Designing a minibinder against a SAV-6107-like HEPN domain protein

The target is a SAV-6107-like HEPN domain-containing protein from Pseudomonadota, and the sequence shown may be one domain of it. The site is mostly helical, with a mix of nonpolar, polar and charged side chains.

Target sequence: MQSPRESLLNLQKIGKLKAEPPDKGEFDGLVRSAKRKLPDAENTTLSPDSRFVLAYDAAHSLALAALRWHGFRSENRYIVFQVLAHTLSLPTAKWRFLDNCHQKRNVALYDGDYSEDEQLIEALIAAAKELQAAVEALGPIAP

The starting binder, a helical protein of 65 residues: MLSPEEEFVDFFTDTAKREAIEENGTDSPEAVREIIEKYADVYIEVFDPDRELARKYIREYLAEQ

The two are predicted to dock like this:
Amino acid sequence: MQSPRESLLNLQKIGKLKAEPPDKGEFDGLVRSAKRKLPDAENTTLSPDSRFVLAYDAAHSLALAALRWHGFRSENRYIVFQVLAHTLSLPTAKWRFLDNCHQKRNVALYDGDYSEDEQLIEALIAAAKELQAAVEALGPIAP
Amino acid sequence: MLSPEEEFVDFFTDTAKREAIEENGTDSPEAVREIIEKYADVYIEVFDPDRELARKYIREYLAEQ
């Protein structure tokens, strides 16, 4: 079993991540973006499609903030959720759910429709809130 | 209900399809196989499934394509 940082370094070695020092302004911006989007995603007067996109974007921004906090940048949008196992120590079931939401969003880009699954939207909002709490618990950006 | 190794292979093969499309514009069986062979050992190490079971399930997946 490798440490979380060793796992991130192994992904960097194969080109899935790039090392880049944390940037406070960028990190704060990602957190702020999610903080604005989550209340909007909870607004049930908005269309389900809008709520899904807002919740998804908030979760993605928070996952990216966690990666940036650790000093890595993602070249691929999809890996950001998978590495939550190491950036925030998320259990498999939780990061796998987010990874599946990313896949569903990409399929919906062409012909899918998430507006019919209110249970999915509510679960995604809850997951984004968990990410928000976990990111806020990381503390100040380390060296 | 998937076991941890079945869950790993499910997400890893989905990832390989996404990567094949991004790199080669197709998720043909040949393109997906190349990605799986390139990254399987690192993903197994990073996500820590049982190695023998994960490799067995990967072989089963590839044989069905």

All structures here, and every rise or fall in binding, come from computation and have not been checked by experiment. Each variant carries mutations in the binder and is compared with the parent, the best design up to that point.

What do Glu22Asp and Glu45Tyr do together? Glu22, in the binder's first helix, grazes target Asn76 and Tyr78, while Glu45, in its second, hydrogen-bonds to target Gln2.

Prediction: The pair is expected to hurt, and the starting design remains the parent. The variant has no reliable bound model, so its contacts cannot explain the loss.

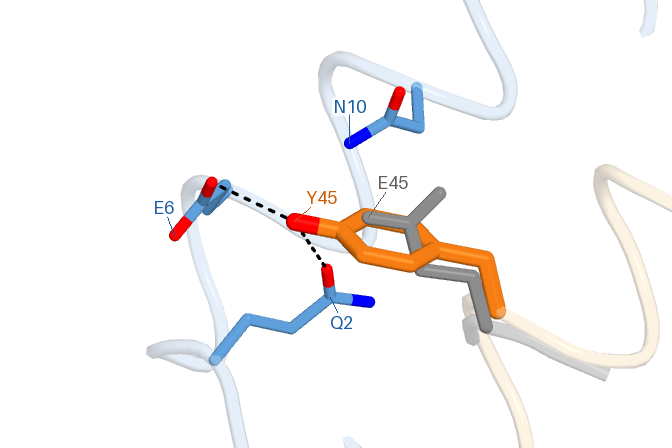
Glu45Tyr near target Gln2, Glu6 and Asn10, with the old side chain gray, the new one orange and target residues blue. The close-ups each come from a single predicted structure, whose polar contacts are dashed; the text follows the consensus of the predictions, so the two can differ.

How do Arg18Lys and Phe47Trp fare? Binder Arg18 forms a salt bridge with target Asp99 and lies against Tyr78 and Gln103. Binder Phe47 rests on target Gln82 and Trp95.

Prediction: Predicted affinity decreases sharply, and the variant is dropped. It cannot be placed confidently on the target, and neither mutation can be singled out.

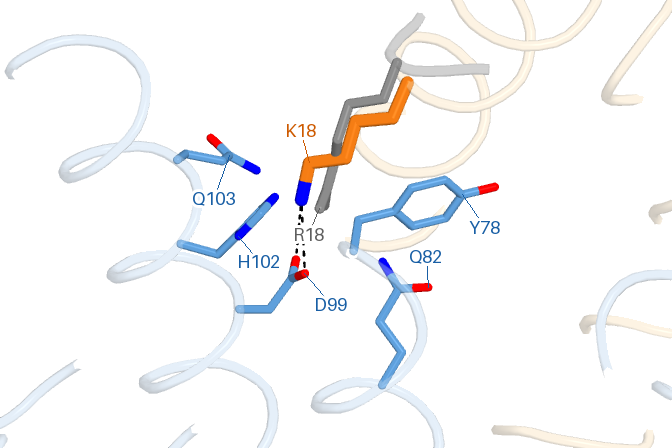
Arg18Lys beside target Tyr78, Asp99 and Gln103.

What about Phe47Trp with Asp48Ala and Pro49Gln? Phe47 meets target Gln82 and Trp95 from the end of the second helix. In the following loop, Asp48 brushes target Met1 and Pro49 has no lasting contact.

Prediction: Predicted binding is improved, and this variant becomes the parent. Trp47 keeps the old contacts, reaches target Leu11 and hydrogen-bonds to the Gln82 backbone, while binder Asp14 gains a salt bridge with target Arg96. Neither new loop residue steadily touches the target. The larger indole ring and its NH donor are a plausible cause, though the three mutations are not separated.

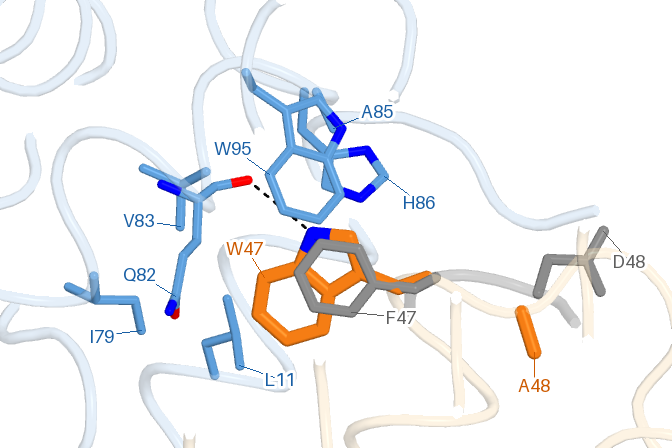
Phe47Trp and Asp48Ala with target Leu11, Gln82, His86 and Trp95.

What follows from Glu7Tyr, Asp14Glu and Arg18Ser in the first helix? Glu7 and Asp14 pair with target Arg96, and Arg18 pairs with target Asp99 while touching Tyr78.

Prediction: The set is predicted to destabilize the complex greatly and is discarded. Tyr7 lies against target Arg96, but Glu14 and Ser18 make no lasting contact. The lost charge pairs probably outweigh a new one between binder Glu23 and target Lys16.

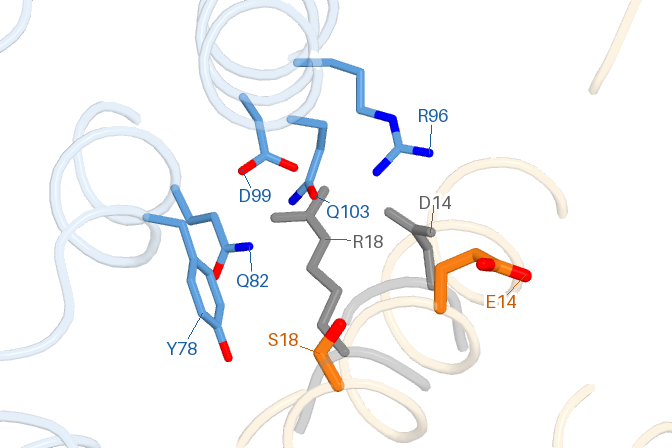
Arg18Ser and Asp14Glu near target Tyr78, Arg96 and Asp99.

How does the parent respond to Phe11Trp and Glu45Tyr? Phe11, in the first helix, sits against target Gln82, Trp95 and Arg96, and Glu45 has a backbone hydrogen bond with target Gln2.

Prediction: Predicted binding is greatly reduced, so the parent stays. No dependable model of the complex emerges to show why.

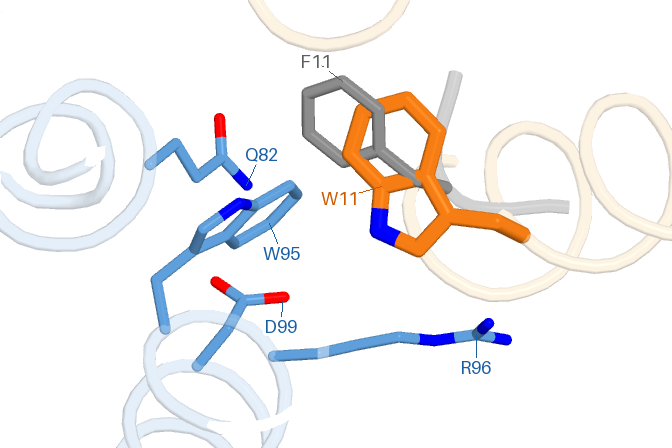
Phe11Trp among target Gln82, Trp95, Arg96 and Asp99.

What if Glu7Asp and Glu22Asp shorten two acidic side chains? Glu7 forms a salt bridge with target Arg96, and Glu22 skims target Asn76 and Tyr78.

Prediction: Predicted affinity increases, and both mutations are carried forward. Asp7 keeps the bridge and Asp22 still grazes target Tyr78. Target Arg96 loses its bridge to binder Asp14 but is no longer close to the like-charged binder Arg18. Reduced repulsion may contribute, though neither mutation can be credited alone.

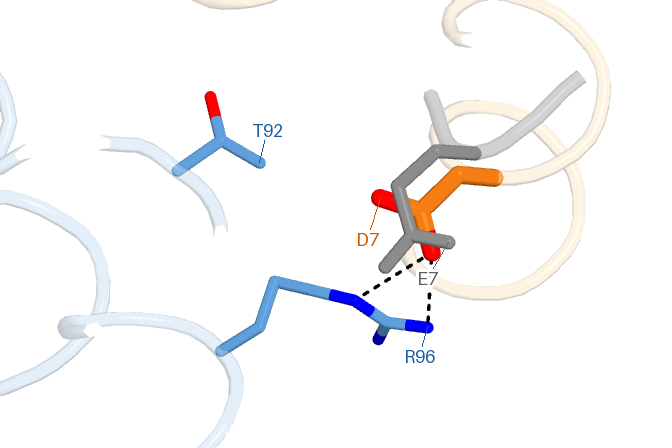
Glu7Asp beside target Thr92 and Arg96.

What happens when Phe11Gln and Tyr39Asp replace aromatic rings with polar groups? Phe11 contacts target Gln82, Trp95 and Arg96, while Tyr39, in the second helix, leans on target Ile14 and Lys16.

Prediction: These mutations are expected to hurt badly and are not kept. The bound arrangement is uncertain, but losing nonpolar surface on both helices is a likely cause.

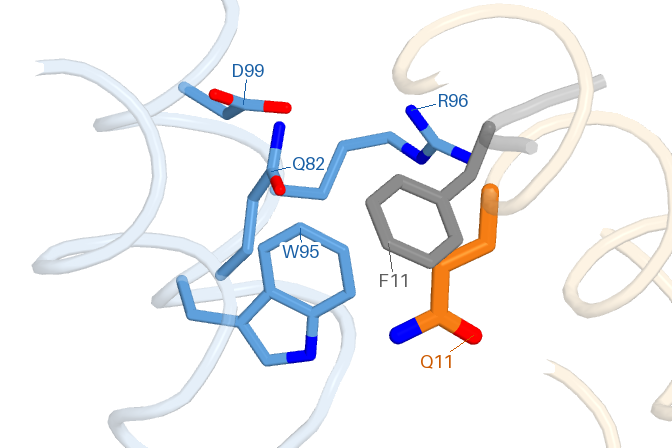
Phe11Gln with target Gln82, Trp95 and Arg96.

How do Phe11His, Trp47Val and Arg51Tyr compare with the parent? Phe11 and Trp47 both touch target Gln82 and Trp95, and Arg51, in the third helix, just reaches target Gln2.

Prediction: Predicted affinity decreases steeply, and the parent stands. There is no trustworthy pose to inspect, although the smaller residues at 11 and 47 may leave the surface around target Trp95 poorly covered.

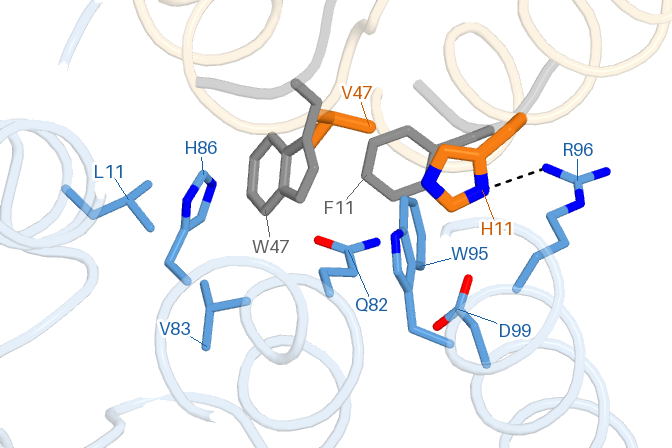
Phe11His and Trp47Val near target Leu11, Gln82, Trp95 and Arg96.

What comes of combining Phe11Trp, Arg18Lys and Glu45Tyr? Phe11 lies on target Gln82, Trp95 and Arg96, Arg18 bonds with target Asp99 and Gln103, and Glu45 with target Gln2.

Prediction: Predicted binding is reduced, and the variant is set aside. Trp11 adds a hydrogen bond to target Asp99, and Tyr45 lies along target Gln2, Glu6 and Asn10, but Lys18 only touches target Gln103. Binder Asp10 and Thr15 also lose their bonds to target Arg96 and Gln82, respectively. These polar losses may outweigh the added packing.

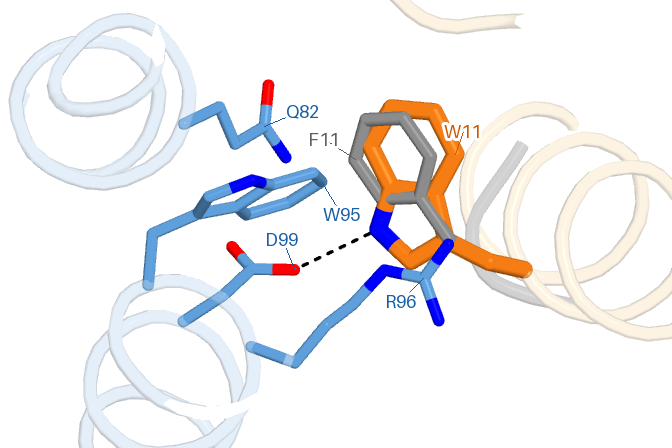
Phe11Trp beside target Trp95, Arg96 and Asp99.

What do the charge-preserving mutations Asp10Glu and Arg18Lys do? Asp10 pairs with target Arg96, while Arg18 pairs with target Asp99 and hydrogen-bonds to Gln103.

Prediction: They are predicted to destabilize the complex strongly, and neither is kept. Glu10 retains its salt bridge, whereas Lys18 rests on target Tyr78 without arginine's bonds. Lysine may be unable to mimic the broad guanidinium group, but the previous variant also has Lys18 and suffers less, so that is probably only part of the reason.

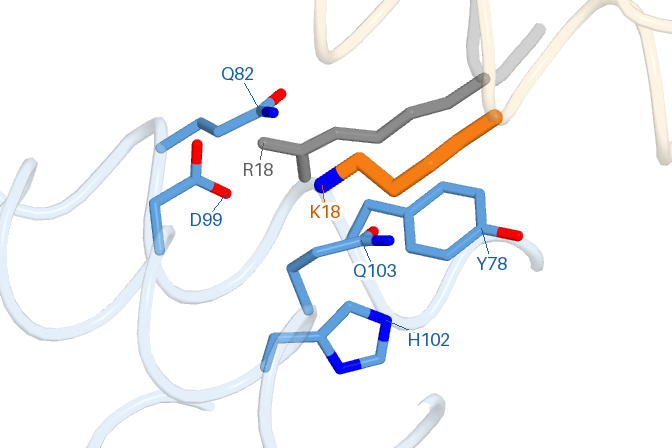
Arg18Lys with target Tyr78, Asp99 and Gln103.

How do Phe11Trp and Glu45Tyr fare now that the parent carries Asp7 and Asp22? Phe11 still meets target Gln82, Trp95 and Arg96, and Glu45 still bonds to target Gln2.

Prediction: The pair is expected to hurt and is dropped. Trp11 hydrogen-bonds to target Asp99 and Tyr45 to target Glu6, yet binder Asp10 and Thr15 again lose their bonds. Those losses therefore do not require Arg18Lys, and may reflect crowding by the larger ring at 11.

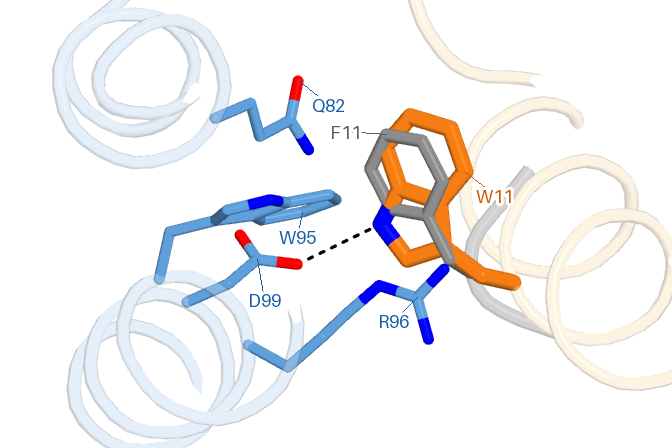
Phe11Trp near target Gln82, Arg96 and Asp99.

What is the effect of Asp10Glu, Phe11Tyr and Tyr43Thr? Asp10 pairs with target Arg96, Phe11 covers target Gln82, Trp95 and Arg96, and Tyr43, in the second helix, grazes target Lys16.

Prediction: Predicted binding is much reduced, and the parent is retained. The binder shifts, with Tyr11 hydrogen-bonding to target Asp99 and Thr43 to target Gln82. The ring at 11 leaves target Trp95, and binder positions 10 and 18 lose their salt bridges, which the new bonds apparently cannot offset.

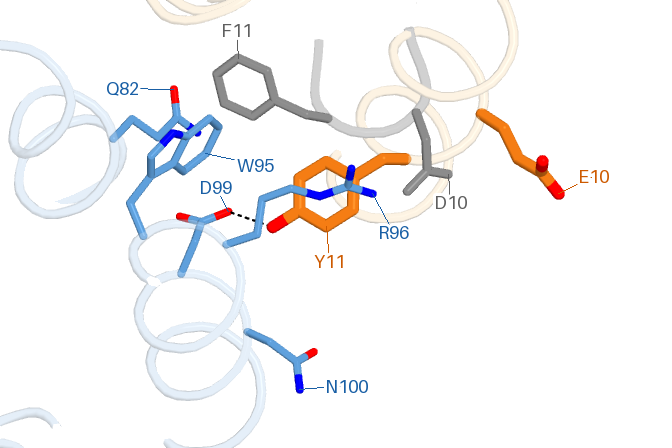
Phe11Tyr and Asp10Glu beside target Trp95, Arg96, Asp99 and Asn100.

What about Asp7Arg with Trp47Thr? Asp7 pairs with target Arg96, and Trp47 sits among target Leu11, Gln82 and Trp95.

Prediction: Predicted affinity decreases greatly, so neither mutation goes forward. No reliable pose is found. Repulsion from target Arg96 and loss of the indole are both reasonable explanations.

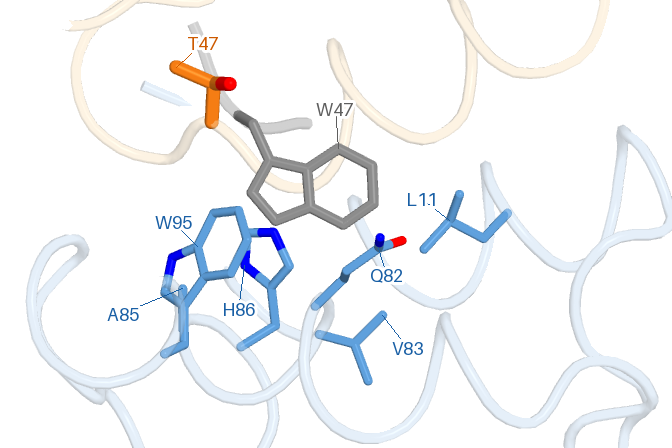
Trp47Thr with target Leu11, Gln82 and Trp95.

What does Phe11Trp do alone? The parent's ring touches target Gln82, Trp95 and Arg96.

Prediction: It is expected to hurt severely, and Phe11 stays. Trp11 hydrogen-bonds to target Asp99, but the binder moves, breaking the links from its Thr15 to target Gln82 and its Glu19 to target Lys16. The indole seems too bulky here. The same parent suffers less when Glu45Tyr is included, suggesting that Tyr45 partly compensates.

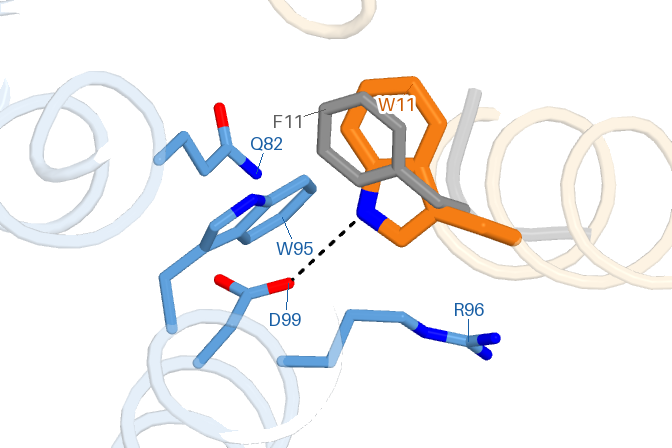
Phe11Trp with target Gln82, Trp95, Arg96 and Asp99.

How do Arg18Leu, Glu19Gln and Val46Leu affect the complex? Arg18 pairs with target Asp99 and Glu19 with target Lys16, while Val46, in the second helix, nestles against target Ser7, Leu11 and His86.

Prediction: They are predicted to destabilize it greatly and are discarded. Without a dependable pose, the removal of charges cannot be told apart from possible crowding by Leu46.

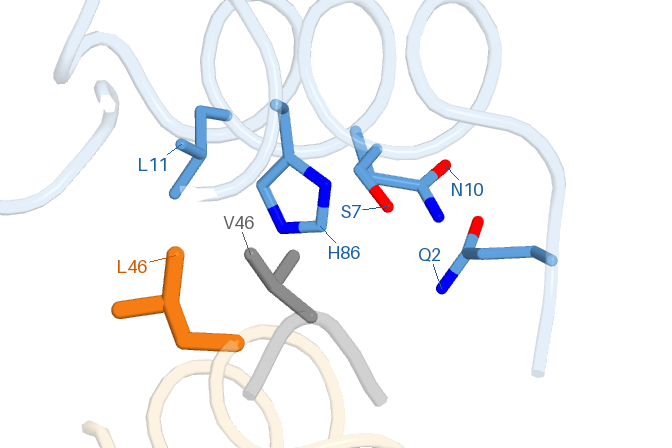
Val46Leu, overlaid on the parent's pose, near target Ser7, Leu11 and His86.

What does Arg51Trp change? Arg51 sits in the third helix and makes only glancing contact with target Gln2.

Prediction: The mutation is expected to help, and the variant becomes the parent. Trp51 has no lasting target contact, and binder Val46 loses its packing against target His86, so the contacts do not explain the gain.

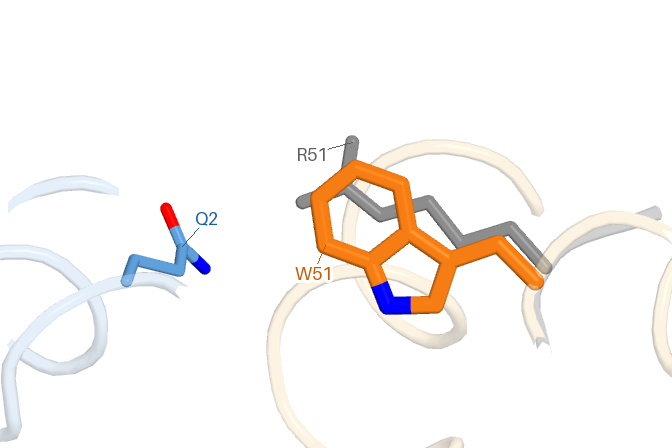
Arg51Trp near target Gln2.

What if Phe11Leu swaps the ring for an aliphatic side chain? Phe11 lies against target Gln82, Trp95 and Arg96.

Prediction: Predicted binding is sharply reduced, and the parent stands. Binder Leu11 still touches target Trp95 and Arg96 but no longer Gln82. The position seems to need phenylalanine's flat shape as well as its nonpolar character.

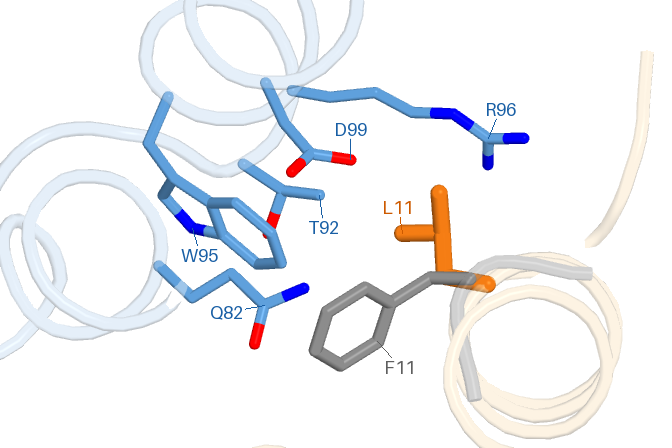
Phe11Leu among target Gln82, Trp95 and Arg96.

The best design overall carries Glu7Asp, Glu22Asp, Phe47Trp, Asp48Ala, Pro49Gln and Arg51Trp. Its predicted binding is greatly improved over the start, and its interface is modelled with confidence.

Final sequence: MLSPEEDFVDFFTDTAKREAIDENGTDSPEAVREIIEKYADVYIEVWAQDWELARKYIREYLAEQ

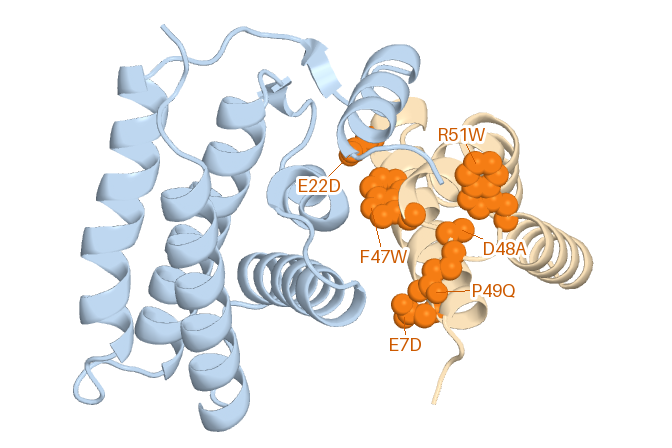
The final complex, with the target pale blue, the binder pale orange and side chains that differ from the start as orange spheres.

The predictions favor aromatic residues from both contacting helices around target Gln82 and Trp95. At binder position 11 they favor phenylalanine: tryptophan and leucine are each expected to hurt alone, as is every combination containing tyrosine, histidine or glutamine there. At 47 they favor tryptophan, which offers packing and a hydrogen bond to the target backbone, although this position is only ever changed alongside others. Binder Tyr39, Val42 and Val46 extend the packing across target Leu11 and Ile14.

Around this core, the predictions favor complementary charges: aspartates at binder positions 7 and 10 for target Arg96, arginine at 18 for target Asp99, and glutamates at 19 and 23 for target Lys16. Binder Thr15 adds a hydrogen bond to target Gln82. They disfavor variants that shrink the core aromatics, remove or reverse these charges, or gain a hydrogen bond at the cost of the surrounding contacts.